# Designing a minibinder for an archaeal AbrB/MazE/SpoVT protein

The target is an AbrB/MazE/SpoVT family DNA-binding domain-containing protein from Candidatus Lokiarchaeota archaeon.

Target sequence: MKDIVFLSVDSSGVLGFSIKQNVLDTLQLKWKELIEIEIFKEYKGQASFVLLRKIRKFGSSFGVSIPKKLVKELNFKKDESLQVDLRKPS

Starting binder: MKRIIYVEIDKKDGELLKAFANYFENKIPELKEKVKKSLKRKIKKLKKKGEKYTIKFETIIDGKKYSVKLEIEVLENSGSWLYLLLILEEIKQ

A model of the two together, with the target as the first chain:
């Protein structure tokens, strides 16, 4: 499912984004399961890369954190919008 | 074509490790056998933050030949957290 997400910082200080419940329902994914996220941002000479991440509690809903190594490497920032494609791992 | 997959692994989360294994084994058949054994042994020895291991091999997916590069780095001194970068690139002949 293609989407635009907005990066925010949760109460623990972690940068990430929420995933809408209707998206999780459509993908048949839930808390603690693995989600495949294609992020359309240039990385190592490619226009996009895949992040494989565990669905966690994020704010008052569910979402994912961006790995701290990627935050530094790609300079992800609070309130940045990202074009993504959210998929159930096959 | 080149594809990059980024993962962070918690060695203490057994269910998540199974999910990662299934994901990679479904995409790269060689990870089911000898590469898996070698990788498991090497991962057990990785403990110091910043330690790295890289493995390269070739695979065939749907009749096309691919170069696989797997980079691993220890994220903390306990050795329980790793990042894993999988780079899959089609070999043109």
């Amino acid at each position: 499912m293609k989407d635009i997400v907005f990066l925010s910082v949760d109460s623990s200080g972690v940068l990430g984004f929420s995933i809408k419940q209707n998206v999780l329902d459509t993908l048949q994914l839930k808390w603690k399961e693995l989600i495949e996220i294609e992020i359309f941002k240039e990385y190592k000479g490619q226009a996009s890369f895949v992040l494989l991440r565990k669905i966690r509690k994020f704010g008052s809903s569910f979402g994912v954190s961006i790995p701290k190594k990627l935050v530094k490497e790609l300079n992800f920032k609070k309130d940045e919008s990202l074009q993504v494609d959210l998929r159930k791992p096959s | 074509m080149k594809r990059i997959i980024y993962v962070e692994i918690d060695k203490k989360d057994g269910e998540l490790l199974k999910a990662f294994a299934n994901y990679f084994e479904n995409k790269i058949p060689e990870l089911k056998e000898k590469v898996k054994k070698s990788l498991k042994r090497k991962i057990k020895k990785l403990k110091k933050k910043g330690e790295k291991y890289t493995i390269k091999f070739e695979t065939i997916i749907d009749g096309k030949k691919y170069s696989v590069k797997l980079e691993i780095e220890v994220l903390e001194n306990s050795g329980s957290w790793l990042y894993l970068l999988l780079i899959l690139e089609e070999i043109k002949q």

Every structure and effect on binding here is computed, not measured.

## Step 1: L82T

How does L82T fare against the starting binder? Far worse, by prediction. Neither leucine nor threonine at this fourth-strand position holds a steady contact with the target, so contacts do not explain the drop. The leucine may support the binder's own fold.

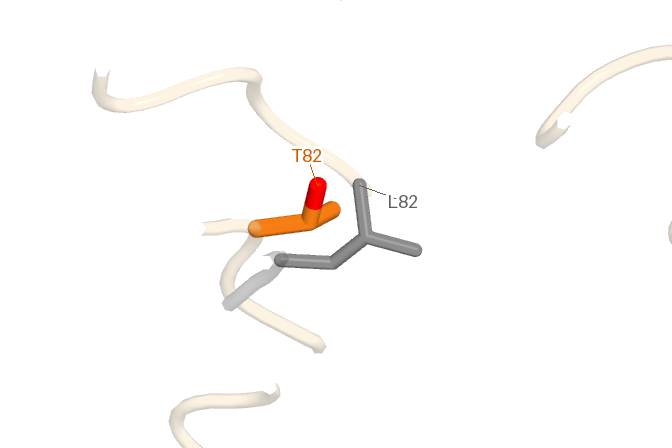
L82T, with no target residue near enough to draw; close-ups show old side chains in gray, new ones in orange and target residues in blue. Each close-up shows one of several predicted models, with close polar atoms joined by dashes; a bond that most other predictions lack is treated as absent in the text.

## Step 2: Y83D

Does Y83D help or harm binding? It is predicted to help. On the binder's fourth strand, Tyr83 rests against the target's Lys69, whereas aspartate forms a salt bridge with it. Pairing opposite charges probably explains the gain. This variant becomes the parent sequence, the best so far and the basis for further replacements.

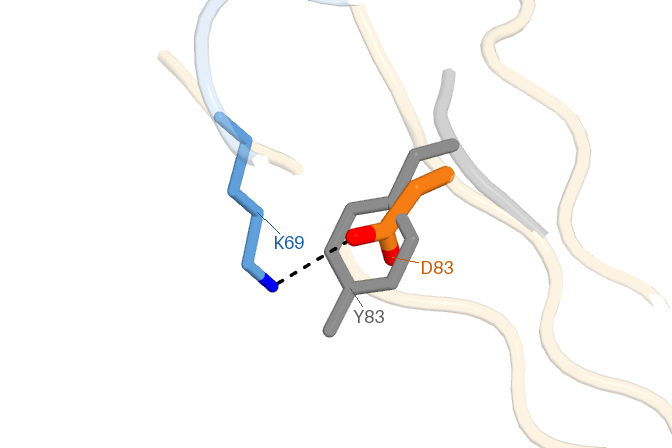
Y83D beside the target's Lys69.

## Step 3: R3F+E8M

What verdict does R3F+E8M earn? Strongly unfavourable; modelled binding falls. On the binder's first strand, Phe3 loses arginine's contact with the target's Val50. Uncharged Met8 lies against the target's Arg53 but gives up glutamate's salt bridge to it and its contact with Pro67. Either replacement could be responsible.

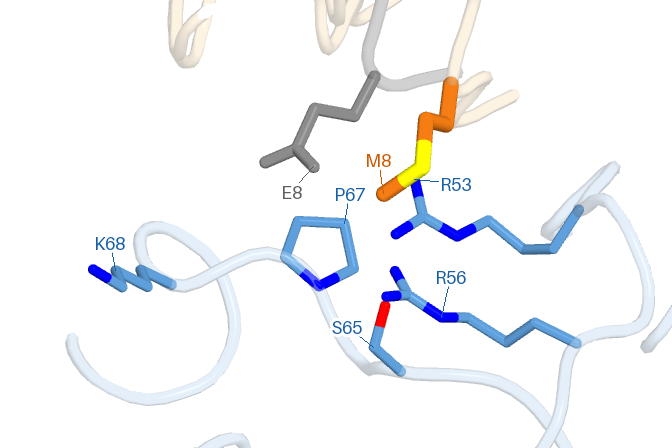
E8M with the target's Arg53, Arg56, Ser65, Pro67 and Lys68.

## Step 4: Y23W

Which way does Y23W shift affinity? Neither way; predicted affinity barely changes. Like tyrosine, tryptophan in the binder's first helix hydrogen-bonds to the target's Glu36 and touches Leu52 and Pro89. Either large aromatic hydrogen-bond donor seems to serve. The parent sequence keeps Tyr23.

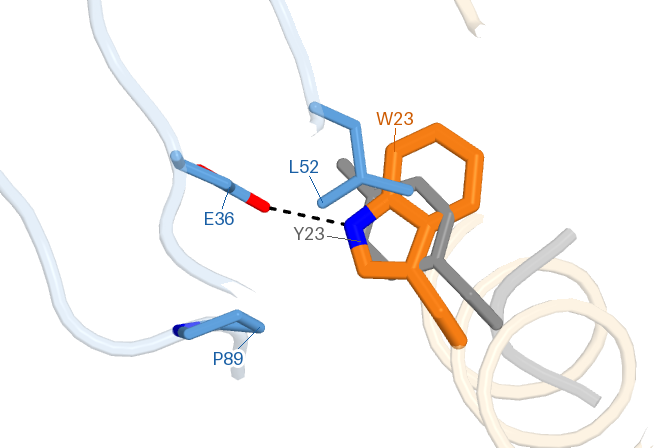
Y23W with the target's Glu36, Leu52 and Pro89.

## Step 5: K2Y+Y6L

A colleague asks how K2Y+Y6L compares with the parent sequence; what would you say? It is expected to bind far more poorly. The binder's Tyr2 still meets the target's Gln46. Its Leu6 keeps the backbone hydrogen bonds to the target's Val50 and Leu52, stays against Pro67 and Leu70, and adds Phe49 and Leu51. These local contacts do not explain the loss, though the binder's Asp83 also trades the target's Lys69 for Arg53.

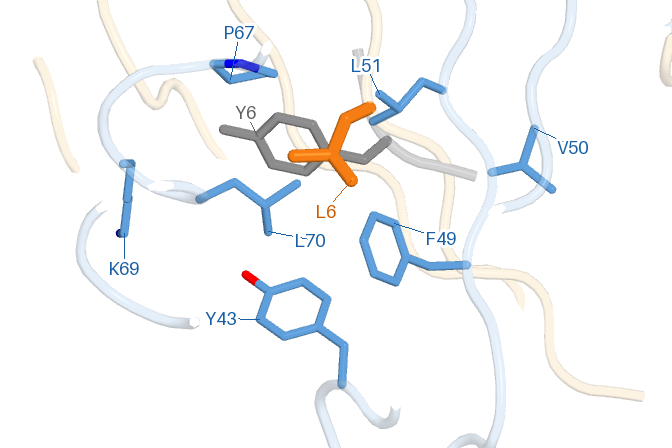
Y6L among the target's Tyr43, Phe49, Val50, Leu51, Pro67, Lys69 and Leu70.

## Step 6: K2I+Y6D

Would K2I+Y6D make the binder better? Probably not; it looks far worse. The binder's Ile2 still reaches the target's Gln46, but Asp6 loses the packing against the target's Pro67 and Leu70 and the backbone bond to Leu52. A short, charged side chain plausibly suits this hydrophobic patch poorly, though its effect is not isolated.

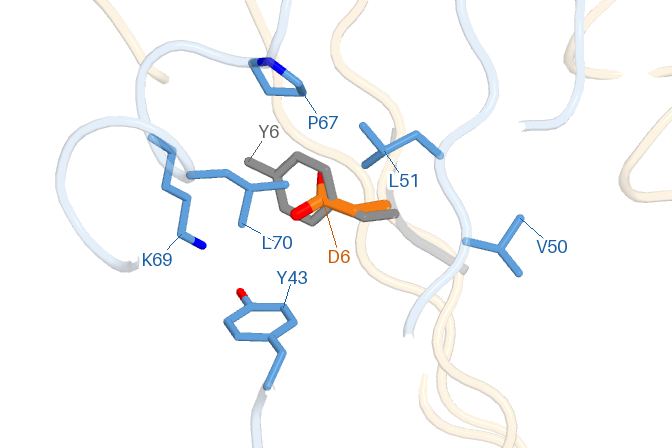
Y6D among the target's Tyr43, Val50, Leu51, Pro67, Lys69 and Leu70.

## Step 7: V7A+F20V

How does V7A+F20V fare against the parent sequence? Better, by prediction. Ala7, on the binder's first strand, still touches the target's Leu52. Val20, in its first helix, keeps the target's Leu34 but no longer reaches Leu52. Smaller side chains may let strand and helix settle more comfortably, though neither replacement can be credited alone. Both join Asp83 in the new parent sequence.

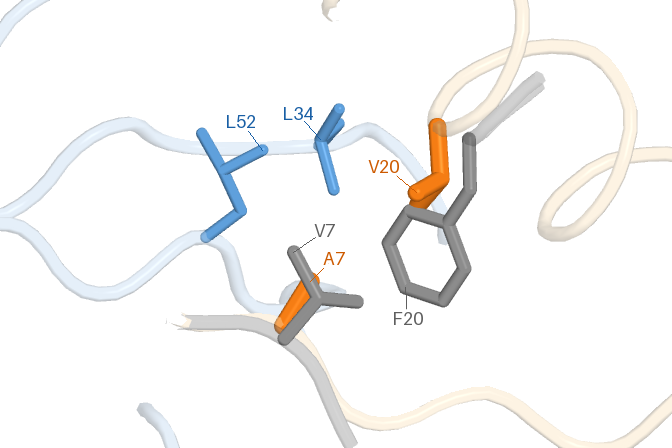
V7A+F20V with the target's Leu34 and Leu52.

## Step 8: I4V+I5V

Does I4V+I5V help or harm binding? It is predicted to do great harm. On the binder's first strand, Val4 loses the target's Gln46 but keeps Tyr43, Lys44 and Phe49, while Val5 retains Val50 and Leu52. The salt bridge from binder Asp83 to target Lys69 also disappears. Trimming both side chains may loosen the fit.

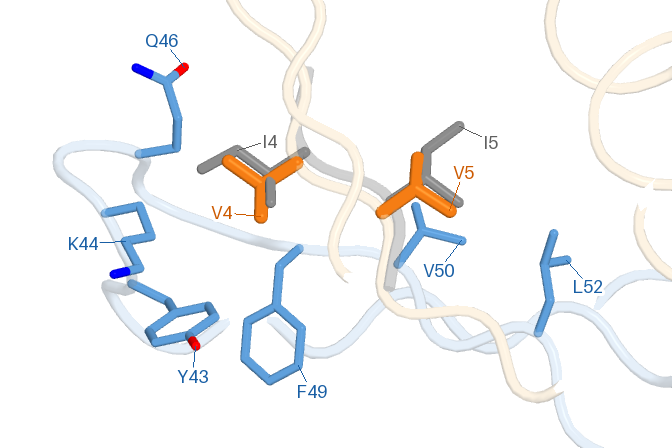
I4V+I5V with the target's Tyr43, Lys44, Gln46, Phe49, Val50 and Leu52.

## Step 9: D13N

What verdict does D13N earn? Strongly unfavourable; computed binding drops. Asp13, in a binder loop, forms a salt bridge with the target's Lys54. Asparagine is similar in size but neutral, makes no lasting contact, and leaves the binder in a shifted pose. The charge probably anchors this loop.

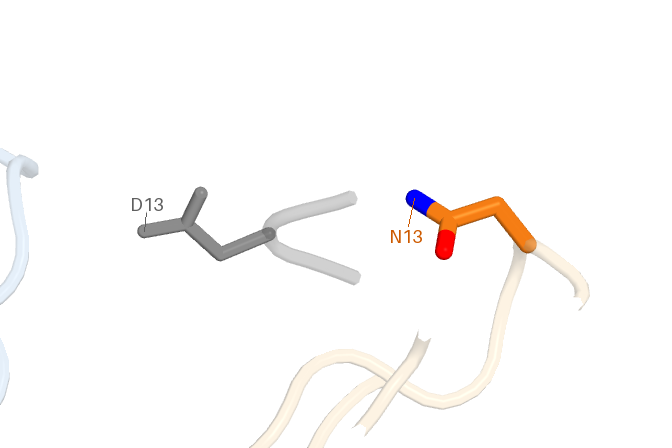
D13N, with the old binder laid onto the new pose and no target residue near enough to draw.

## Step 10: L85E

Which way does L85E shift affinity? Neither way, in the model. On the binder's fourth strand, glutamate keeps leucine's contact with the target's Lys44, adding a salt bridge to it and a hydrogen bond to Tyr43. The cost of taking a charge out of water may offset these gains. Leu85 stays.

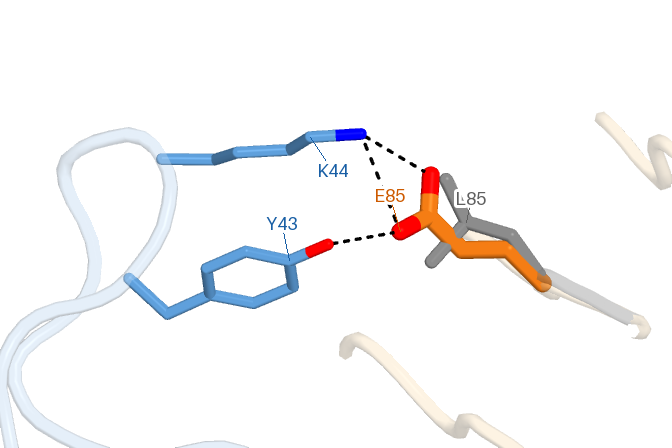
L85E with the target's Tyr43 and Lys44.

## Step 11: I4L+E73F

Your colleague wonders whether I4L+E73F changes binding; does it? Hardly; predicted binding is comparable. The binder's Leu4 keeps the target's Tyr43, Gln46 and Phe49, losing Lys44. On the binder's third strand, Phe73 only grazes the target's Lys69, where glutamate makes a salt bridge. That bridge may be dispensable with the binder's Asp83 still paired there. Neither replacement is kept.

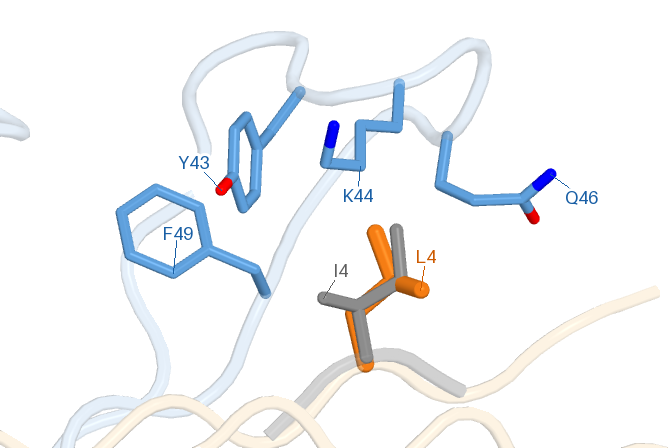
I4L with the target's Tyr43, Lys44, Gln46 and Phe49.

## Step 12: I4G

Would I4G make the binder better? Probably not; it looks worse. Glycine keeps the backbone bond to the target's Val50 but has no side chain to lay against Tyr43, Lys44, Gln46 and Phe49. The lost packing and a more flexible strand could both contribute.

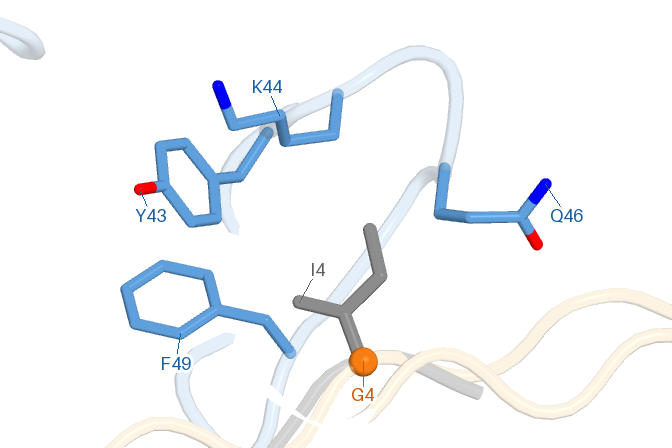
I4G with the target's Tyr43, Lys44, Gln46 and Phe49.

## Step 13: D13L+Y23A

How does D13L+Y23A fare against the parent sequence? Far worse, by prediction, and the binder cannot be placed reliably. Leucine lacks the charge that pairs with the target's Lys54, and alanine lacks the ring and hydroxyl that meet the target's Glu36, Leu52 and Pro89. Both losses may matter, but the new contacts are unknown.

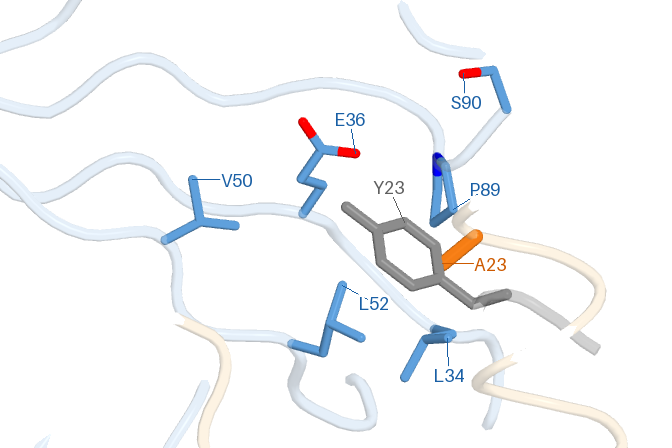
Y23A laid onto the earlier design's pose, with the target's Leu34, Glu36, Val50, Leu52, Pro89 and Ser90.

## Step 14: I4W

Does I4W help or harm binding? It is predicted to harm it greatly. Tryptophan keeps the target's Tyr43 and Lys44 but loses Gln46 and Phe49, and the binder's Lys2 also leaves that Gln46. The ring is probably too bulky for a site that accepts isoleucine or leucine.

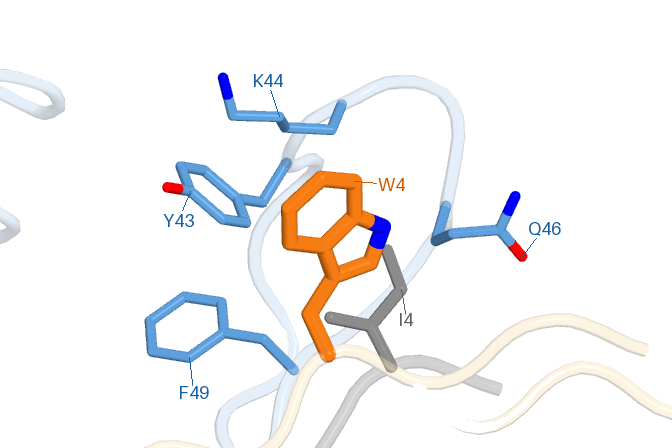
I4W with the target's Tyr43, Lys44, Gln46 and Phe49.

## Step 15: L85V

What verdict does L85V earn? Neutral; modelled binding is about flat. Valine touches the target's Lys44 as leucine does. Together with the glutamate result, this suggests a tolerant binder position. The parent sequence is unchanged.

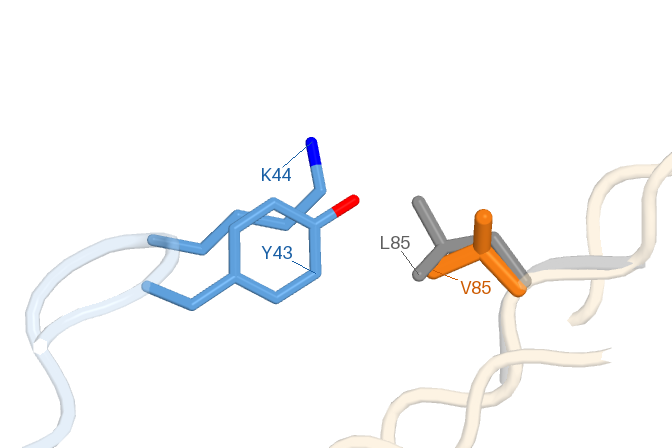
L85V with the target's Tyr43 and Lys44.

## Step 16: I5M+D13Y

Which way does I5M+D13Y shift affinity? Downward; affinity likely drops. The binder's Met5 keeps the target's Val50 but loses Leu52, and its Tyr13 merely brushes the target's Lys54. The missing salt bridge fits the asparagine result, although this drop is smaller and methionine may share in it.

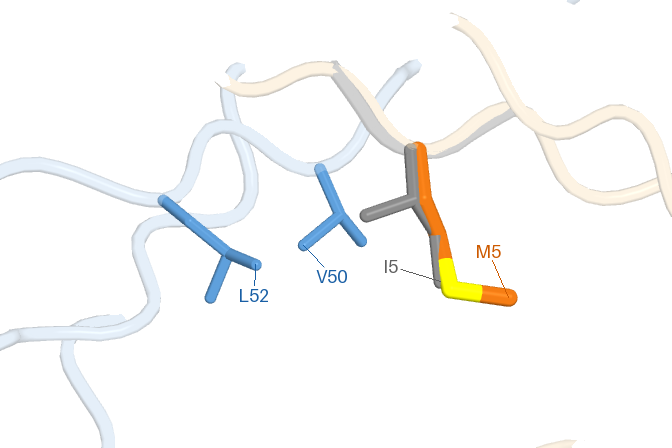
I5M with the target's Val50 and Leu52.

## Step 17: K2R+A7R

Your colleague asks where K2R+A7R stands beside the parent sequence; what is your opinion? It is expected to bind far more weakly. The pose shifts: the binder's Arg2 leaves the target's Gln46 for a salt bridge with the target's Glu73, and the binder's Ile4 loses the target's Tyr43, Lys44 and Gln46. Binder Arg7 still touches target Leu52, but its bulk and charge may fit poorly there. Either arginine could drive the move.

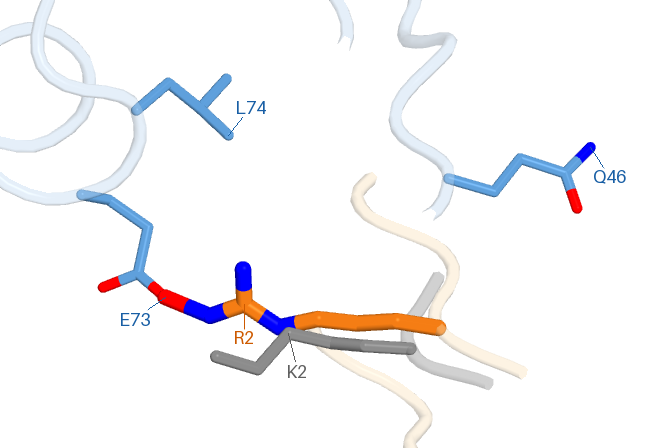
K2R, with the old binder laid onto the new pose, beside the target's Gln46, Glu73 and Leu74.

## Step 18: E8Q+Y23H

Would E8Q+Y23H make the binder better? Probably not; it looks far worse. The binder's Gln8 gains hydrogen bonds to the target's backbone at Leu52 and Lys54 but cannot form a salt bridge with Arg53. The smaller His23 keeps the bond to the target's Glu36 while losing Leu52 and Pro89. The pose shifts, and binder Asp13 parts from target Lys54. Lost charge and lost packing may both count.

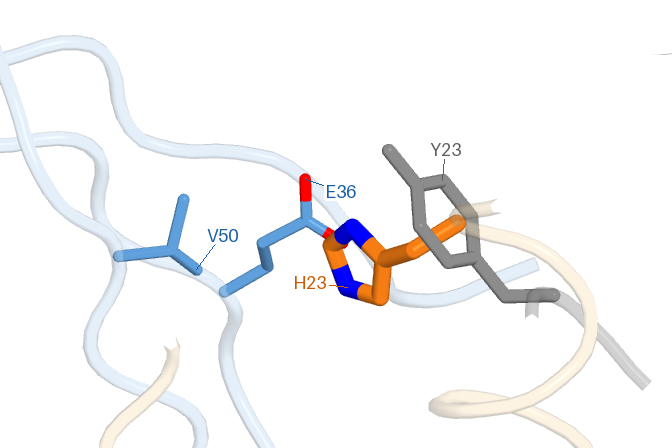
Y23H, with the old binder laid onto the new pose, beside the target's Glu36 and Val50.

## Step 19: A19I

How does A19I fare against the parent sequence? Far worse, by prediction. In the binder's first helix, alanine sits against the target's Leu34, whereas isoleucine meets Leu52. The binder's Asp13 and Leu16 both lose the target's Lys54, suggesting that the added bulk displaces the helix and neighbouring loop.

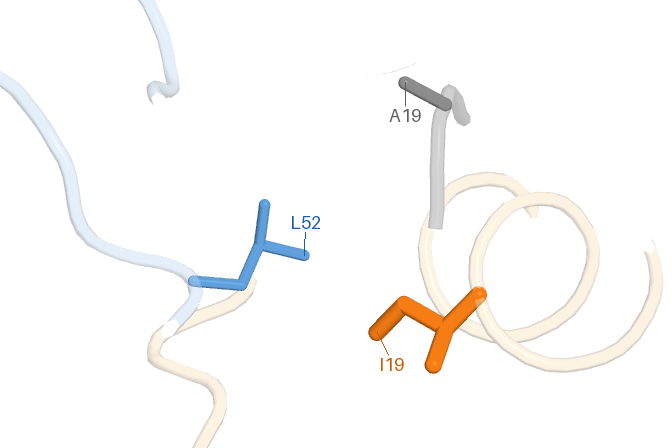
A19I, with the old binder laid onto the new pose, beside the target's Leu52.

## What this target wants from a binder

The best design overall carries V7A+F20V+Y83D. Its interface is modelled with confidence, and its predicted binding is far better than the starting binder's.

Final binder: MKRIIYAEIDKKDGELLKAVANYFENKIPELKEKVKKSLKRKIKKLKKKGEKYTIKFETIIDGKKYSVKLEIEVLENSGSWLDLLLILEEIKQ

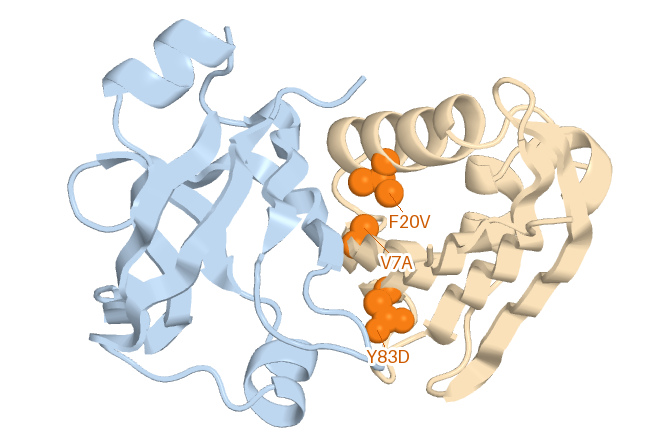
The final complex, with the target in pale blue, the binder in pale orange and the side chains that differ from the start as orange spheres.

The predictions favour a first strand that pairs with the target's backbone at Val50 and Leu52 through binder positions 4 and 6. Position 4 suits a medium aliphatic side chain, isoleucine or leucine, rather than glycine or tryptophan. Ile5 and Tyr6 are worth keeping, although they are only ever changed alongside other residues.

They also favour acidic residues facing the target's positive charges: Asp13 at Lys54, Asp83 at Lys69 and, less certainly, Glu8 at Arg53. Not every salt bridge pays, since binder position 85 does about equally well with glutamate, leucine or valine.

Against the target's Leu34 and Leu52, the preferred binder residues are small: Ala19, and Ala7 together with Val20. Position 23 suits tyrosine or tryptophan, which can bond to the target's Glu36 while covering Leu52 and Pro89. The predictions argue against adding bulk at binder position 19, neutralising Asp13, or swapping Leu82 for threonine, even though that leucine has no steady contact with the target.